Scientist: How does a small helical binder grip a surface of loops and strands, where exposed aromatic rings and prolines lie beside acidic groups and bare backbone? The target is a head decoration protein from Micrococcales.

Target sequence: MGIAVHKTEYQGASDPSWLGTAHGTDAAGSATLDVAKFTAATQFPLGFVRGGTPVAKITATGLYGPYTPADTTTGLGTLAGFVLWDVPVATGATREPFALYDHGKVVTARLPIAVDADGRAAVATRIQFV

Starting minibinder, 94 residues: SAFEQFRARMKAYRDLPVIRAAFEEADPEAGARAARILQEIIASEEGDLEELERQLEEAIDRVERLRDKSEADWLMLSIANNRLFQNRQVRASQ

This is the structural model for those sequences.
Amino acid sequence: MGIAVHKTEYQGASDPSWLGTAHGTDAAGSATLDVAKFTAATQFPLGFVRGGTPVAKITATGLYGPYTPADTTTGLGTLAGFVLWDVPVATGATREPFALYDHGKVVTARLPIAVDADGRAAVATRIQFV
Amino acid sequence: SAFEQFRARMKAYRDLPVIRAAFEEADPEAGARAARILQEIIASEEGDLEELERQLEEAIDRVERLRDKSEADWLMLSIANNRLFQNRQVRASQ
């Protein structure tokens, strides 16, 4: 199937309504995605990693990958925060810099990818889920 | 080189399927706004960085203040804010 991207496939993809306030966006940290930890077909099928994507820090490298609750070995099972703004992924890139939202307020129902209770607990001291 | 990286990013932005679809399906006003923001992102590498960043910030602010944003508006705002953040990180490291 040749994939043409239709308007409905990207509707809401970049909507920042998951951000509870402007608080924390000015304090976002610079961090780096390990692109190889993402599955392109399911996690950036439109060519970018969405703002609001939950991320976790890889213990061995300090790079960030997708929050993966079942992972018990790499660090990906412990939520660290969220991608703040959409990150275009260049063809062949192995790393992409991004703005890490790790302190602030998140509207849980508006997240583009749901985060379980364990993930929310891991960051509860610095992110208020509403 | 910086120029080659800039051209590669410009092509990557224009070739992203979601951006192409947004321009093709946006109403004319939303498409024009998206095109302007993309132009400012690309130009931020070529001129007086402070003035170009200010222009990008103003374009972002103008769209952010719209009460009814199209999907193209949301997408371009997200990508533009990411670019502005990266530019500010580079300036802070100087």
């Amino acid at each position: 199937m040749g994939i043409a991207v239709h308007k409905t496939e990207y509707q809401g993809a970049s909507d920042p309504s998951w951000l509870g306030t402007a608080h924390g966006t000015d304090a976002a940290g610079s961090a780096t995605l390990d692109v190889a930890k993402f599955t392109a077909a399911t996690q950036f099928p439109l060519g970018f990693v969405r703002g609001g994507t939950p991320v976790a820090k890889i213990t061995a490298t300090g790079l960030y990958g997708p929050y993966t609750p079942a992972d018990t070995t790499t660090g990906l099972g412990t939520l660290a925060g969220f991608v703040l703004w959409d990150v275009p992924v260049a063809t062949g890139a192995t790393r992409e810099p991004f703005a890490l939202y790790d302190h602030g307020k998140v509207v849980t129902a508006r997240l583009p990818i749901a985060v379980d209770a364990d993930g929310r607990a891991a960051v509860a001291t610095r992110i208020q889920f509403v | 080189s910086a120029f080659e990286q800039f051209r590669a990013r410009m092509k990557a932005y224009r070739d992203l399927p979601v951006i192409r679809a947004a321009f093709e399906e946006a109403d004319p006003e939303a498409g024009a706004r998206a095109a302007r923001i993309l132009q400012e992102i690309i130009a931020s590498e070529e001129g007086d960085l402070e003035e170009l960043e200010r222009q990008l910030e103003e374009a972002i602010d103008r769209v952010e203040r719209l009460r009814d944003k199209s999907e193209a508006d949301w997408l371009m705002l997200s990508i533009a804010n990411n670019r502005l953040f990266q530019n500010r990180q580079v300036r802070a490291s100087q």

Colleague: It has to cover nonpolar patches while giving buried polar groups a partner. Initially, binder helix 5 runs across target F48, W85, D86 and P88, while helix 2 meets target Y10. All structures and binding effects here are computed, and only experiments could confirm them.

Scientist: What do the binder substitutions A21->W, L75->G and I79->H do?

Colleague: The modelled interaction gets weaker, with no reliable binding position. Binder A21 has no steady contact to lose, but L75 rests on target F48 and I79 on target P88. Glycine removes a side chain and histidine adds polarity, plausibly spoiling both nonpolar contacts.

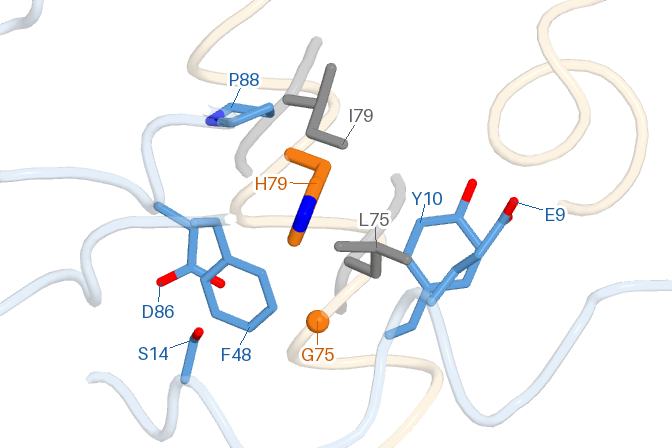
Binder I79->H and L75->G near target F48, D86 and P88, with old side chains gray, new ones orange and target residues blue. Throughout, dashed lines are the polar contacts of just the one model drawn; the text goes by what most predictions agree on, which may be fewer bonds.

Scientist: And S44->A, L75->F and N81->K?

Colleague: This design comes out ahead in the prediction and becomes the template, the basis for further substitutions. Binder F75 keeps the contact with target F48, and K81 keeps that with target W85. Ring against ring, or lysine's long chain against tryptophan, may fit better, though neither is tested alone. Binder loop position 44 stays off the interface.

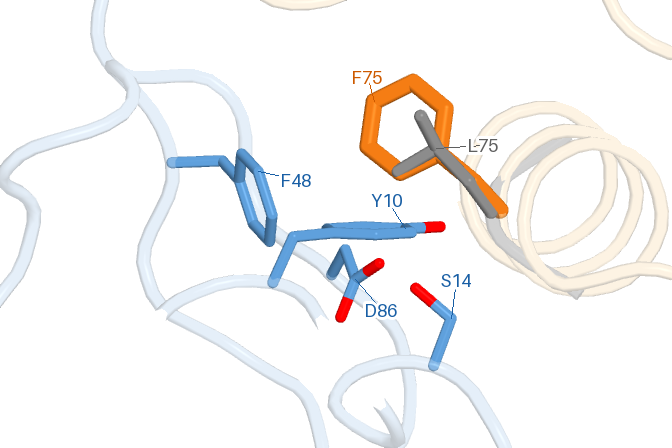
Binder L75->F near target Y10 and F48.

Scientist: What about R9->N, Y13->K, F85->V and Q86->E?

Colleague: They are expected to hurt badly, and no dependable pose emerges. In the template, binder R9 touches target E96 and P97, Y13 meets P88, and Q86 meets P97. Binder F85 covers a patch including target S30, W85 and A99. Valine probably underfills it, while losing arginine and adding glutamate near target E96 may compound the damage.

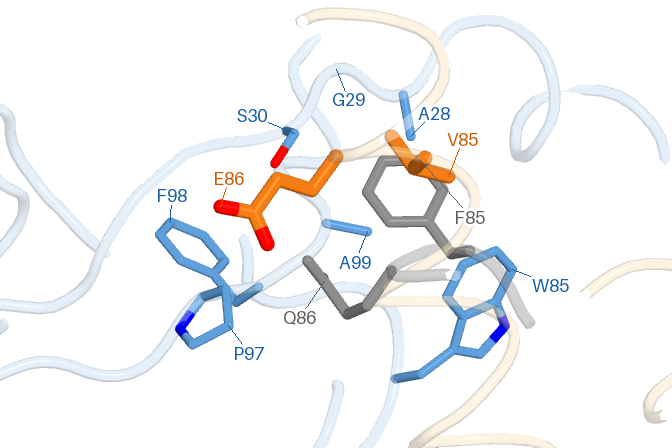
Binder F85->V and Q86->E near target W85, P97 and A99.

Scientist: Suppose we take A12->L, I19->L, F75->L and K81->L?

Colleague: The prediction puts that far behind, without a credible placement. The template has binder A12 against target A90, I19 and F75 against F48, and K81 against W85. Leucine is nonpolar, but may have the wrong shape for one or more of these spots.

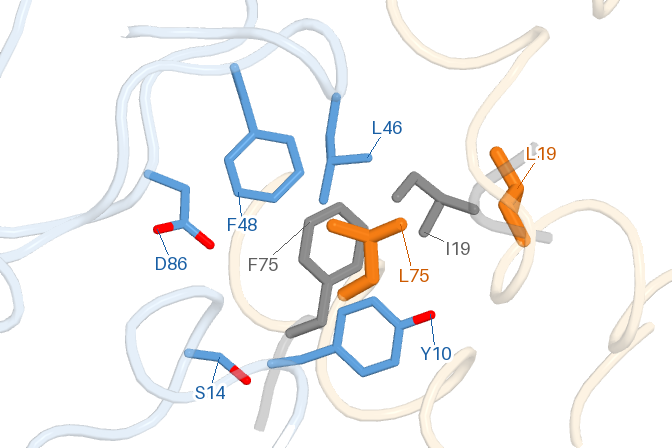
Binder F75->L and I19->L around target F48.

Scientist: How do F75->S, S78->N and F85->V fare?

Colleague: The modelled interaction gets much weaker, and the pose is uncertain. The binder gives up the rings that cover target F48 and W85. It also loses S78, which hydrogen-bonds to both backbone and side chain of target D86, a geometry the longer asparagine may not reproduce.

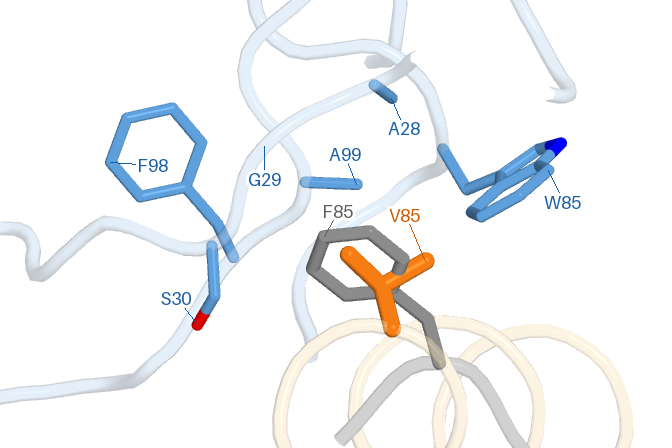
Binder F85->V near target S30, W85 and A99.

Scientist: What happens with F3->L, R33->E, A59->V and R83->M?

Colleague: Together they are expected to help greatly, and all four enter the template. None steadily touches the target, before or after. Elsewhere, binder Y13 gains contact with target A90 and a hydrogen bond to E96, and binder V18 reaches target F48, while binder L16 leaves target G47. The helices may settle differently, but that is an inference.

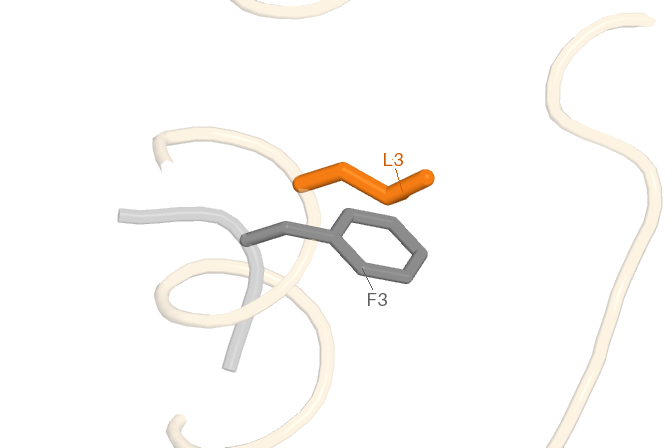
Binder F3->L, with no target residue close enough to draw.

Scientist: Next, A21->H and E71->L?

Colleague: That design falls behind in the prediction. Binder position 21 goes from grazing target T8 and Y10 to touching target E9. Leucine at binder 71 still meets target Y10, but cannot make glutamate's hydrogen bond to its backbone, and binder F75 loses Y10 too. A looser hold on that loop could be the cause.

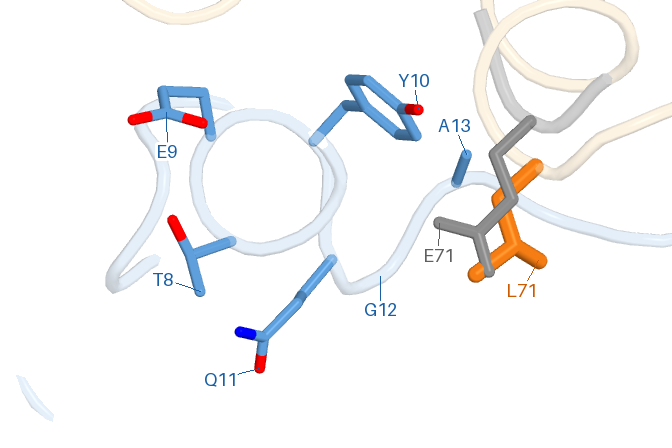
Binder E71->L beside target Y10 and Q11.

Scientist: And Y13->H, A22->E and F75->Y?

Colleague: The modelled interaction weakens sharply. Binder H13 hydrogen-bonds to the backbone of target P88 and A90, but lacks tyrosine's bond to E96. Binder E22 touches target Y10 without the backbone hydrogen bond that A22 makes. Binder Y75 keeps the same neighbours, target Y10, F48 and D86, though its hydroxyl may be costly to bury.

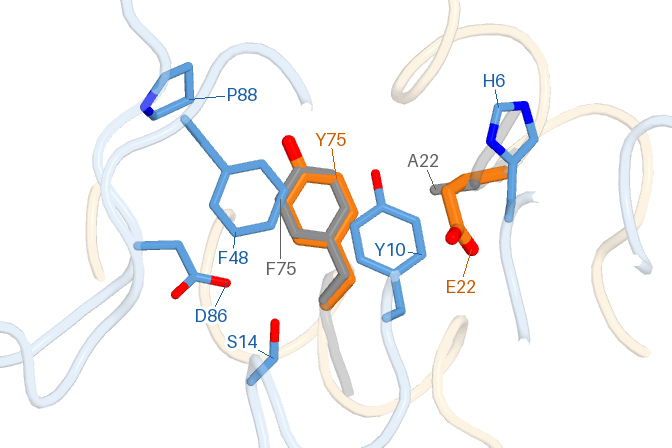
Binder F75->Y and A22->E near target Y10, F48 and D86.

Scientist: What follows from E24->A and N87->L?

Colleague: The modelled interaction gets stronger, and the template takes both. Neither position contacts the target steadily. However, binder L16 and I19 now lie against target P88 and binder Y13 against target E96, while binder Q89 leaves target S30. Alanine and leucine both suit helices, so the effect may be indirect.

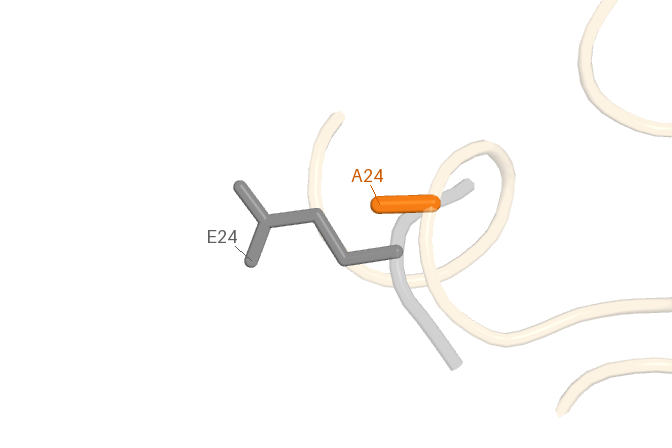
Binder E24->A, with no target residue near enough to show.

Scientist: How about L16->V and Q86->K?

Colleague: The pair comes out far behind in the prediction. In the binder's loop, the shorter V16 keeps target P88 but trades A90 for G47. Binder K86 swaps contact with target P97 for a salt bridge to E96. Meanwhile binder Y13 stops packing against target A90 and E96, and binder N82 loses its hydrogen bond to the target D86 backbone. The new charge pair apparently cannot repay those losses.

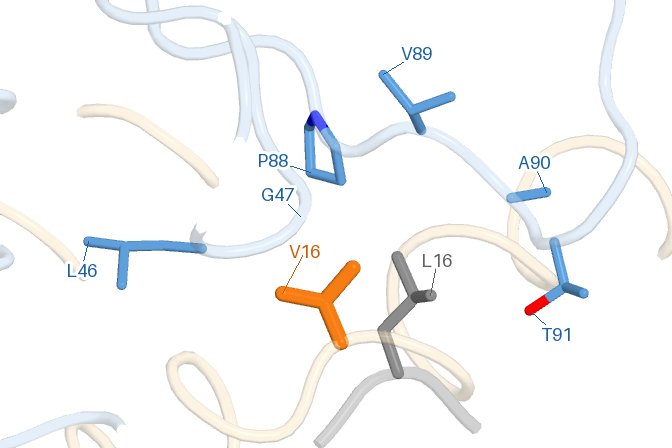
Binder L16->V near target G47, P88 and A90.

Scientist: Then E25->V, K81->L and F85->I?

Colleague: Expect these to hurt considerably, going by the model. Binder E25 hydrogen-bonds to target T8 and Y10, whereas valine only brushes Y10. Binder L81 still meets target W85, but I85 keeps just W85 and A99, losing S30 and F98. Binder S78 also loses a hydrogen bond to target D86. Both polar anchoring and coverage seem to suffer.

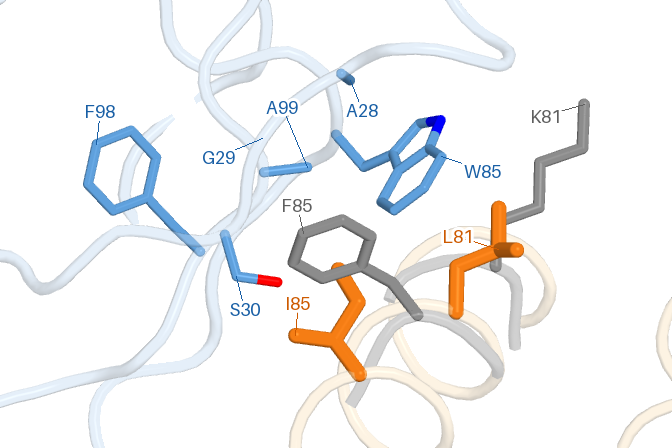
Binder F85->I and K81->L near target S30, W85, F98 and A99.

Scientist: What do A12->V and E71->I give?

Colleague: A weaker modelled interaction. Binder I71 touches target Y10, as glutamate does. Binder V12 presses on target A90, which alanine hardly reaches, but its neighbour Y13 loses both A90 and E96, hydrogen bond included. The added bulk may displace a more useful contact.

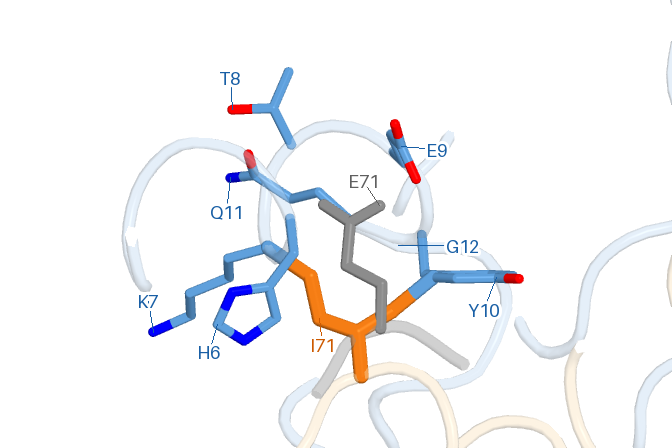
Binder E71->I beside target Y10.

Scientist: And L16->I, E71->R, F75->M and N82->Q?

Colleague: They are expected to hurt. Binder I16 keeps target P88 but loses A90, while R71 stays on Y10. Binder M75 holds target F48 and gains A13, giving up Y10 and D86. Binder Q82 moves its hydrogen bond from the backbone of target D86 to that of P97. Similar chemistry with a different shape seems insufficient here.

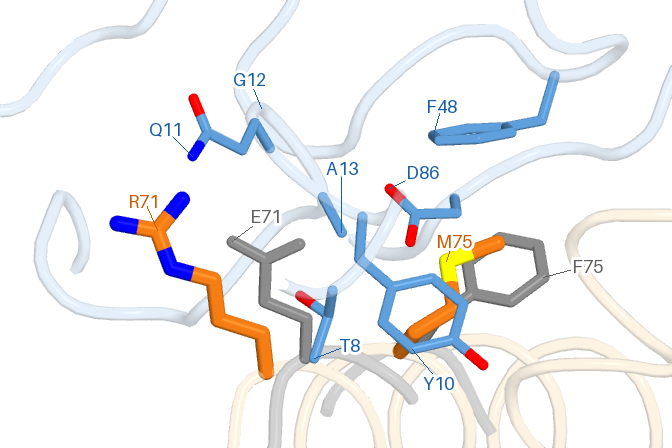
Binder F75->M and E71->R near target Y10, A13, F48 and D86.

Scientist: Where do E46->P, F75->L and N82->M lead?

Colleague: To a design that trails in the prediction, with the binder shifted. Binder L75 sits on target S30 and A99, away from the ring's former partners Y10, F48 and D86. Binder M82 touches target W85 in place of bonding to the D86 backbone. Losing these anchors may permit the slide, although binder P46, off the interface, could also disturb helix 4.

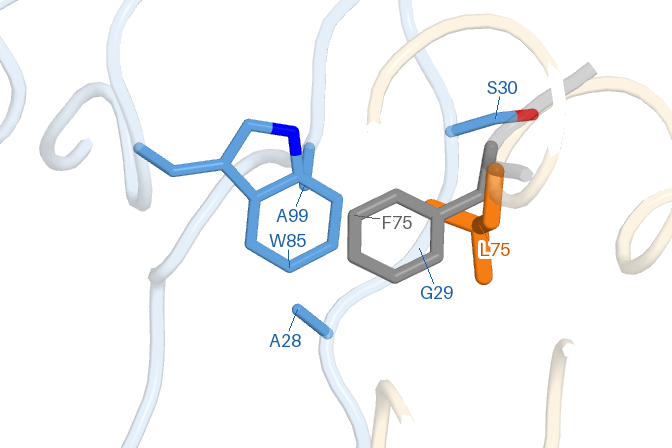
Binder F75->L near target S30 and A99, with the old binder laid onto the new pose.

Scientist: What about A24->E, E51->R and L87->N?

Colleague: The modelled interaction is about unchanged, and the template stays. None of these positions has a steady target contact, though binder Q89 gains a hydrogen bond to target S30. Two substitutions undo earlier ones, so binder A24 and L87 look dispensable, at least alongside R51.

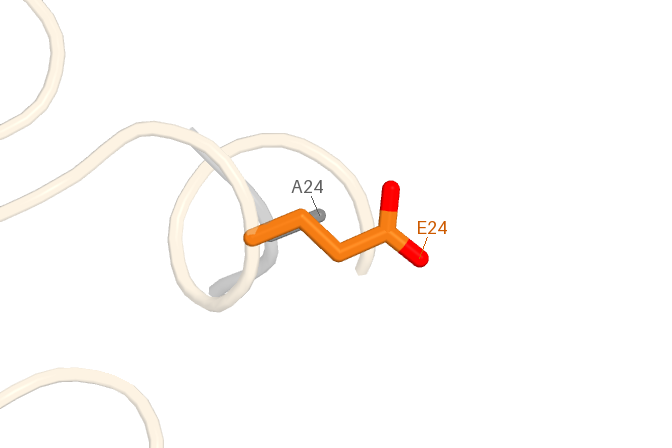
Binder A24->E, with no target residue within drawing range.

Scientist: And F75->Y with K81->A?

Colleague: That lands far behind in the prediction. Binder Y75 retains target Y10, F48 and D86, and A81 still touches W85. Elsewhere, binder L16 loses target P88 and binder A21 loses target T8. The contacts explain little of so large a drop; a buried hydroxyl or thinner cover over target W85 might contribute.

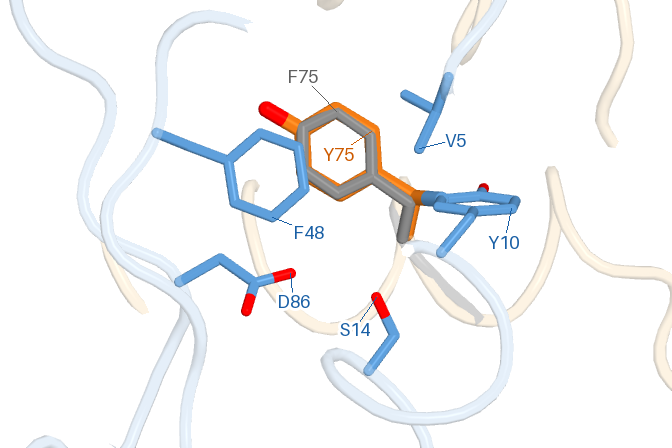
Binder F75->Y near target Y10, F48 and D86.

Scientist: Which design is best overall?

Colleague: The template carrying F3->L, R33->E, S44->A, A59->V, L75->F, N81->K, R83->M, E24->A and N87->L. It comes out far ahead of the start, with a confidently predicted interface.

Final sequence: SALEQFRARMKAYRDLPVIRAAFAEADPEAGAEAARILQEIIAAEEGDLEELERQLEEVIDRVERLRDKSEADWFMLSIAKNMLFQLRQVRASQ

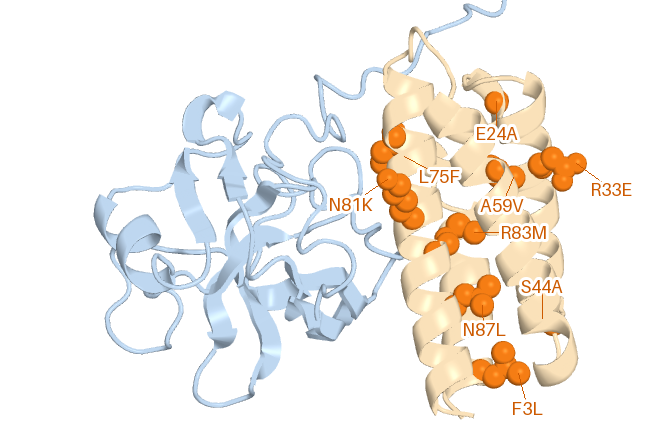
The final complex, with the target pale blue, the binder pale orange and side chains that differ from the start as orange spheres.

Scientist: So what does this target want from a binder?

Colleague: The predictions favor phenylalanine at binder 75, among target Y10, F48 and D86, and at binder 85, over target S30, W85, F98 and A99. They favor lysine at binder 81 along target W85, and nonpolar L16, I19 and I79 around target P88. Polar anchors complete the fit: binder S78 and N82 to target D86, Y13 to target E96, and E25 to target T8 and Y10, with binder A22 and E71 also beside Y10.

They argue against shrinking either phenylalanine, adding a hydroxyl at binder 75, crowding Y13, or trading hydrogen-bonding groups for nonpolar ones. Positions off the interface can matter too. Since every design combines substitutions, each preference is an inference from groups of changes.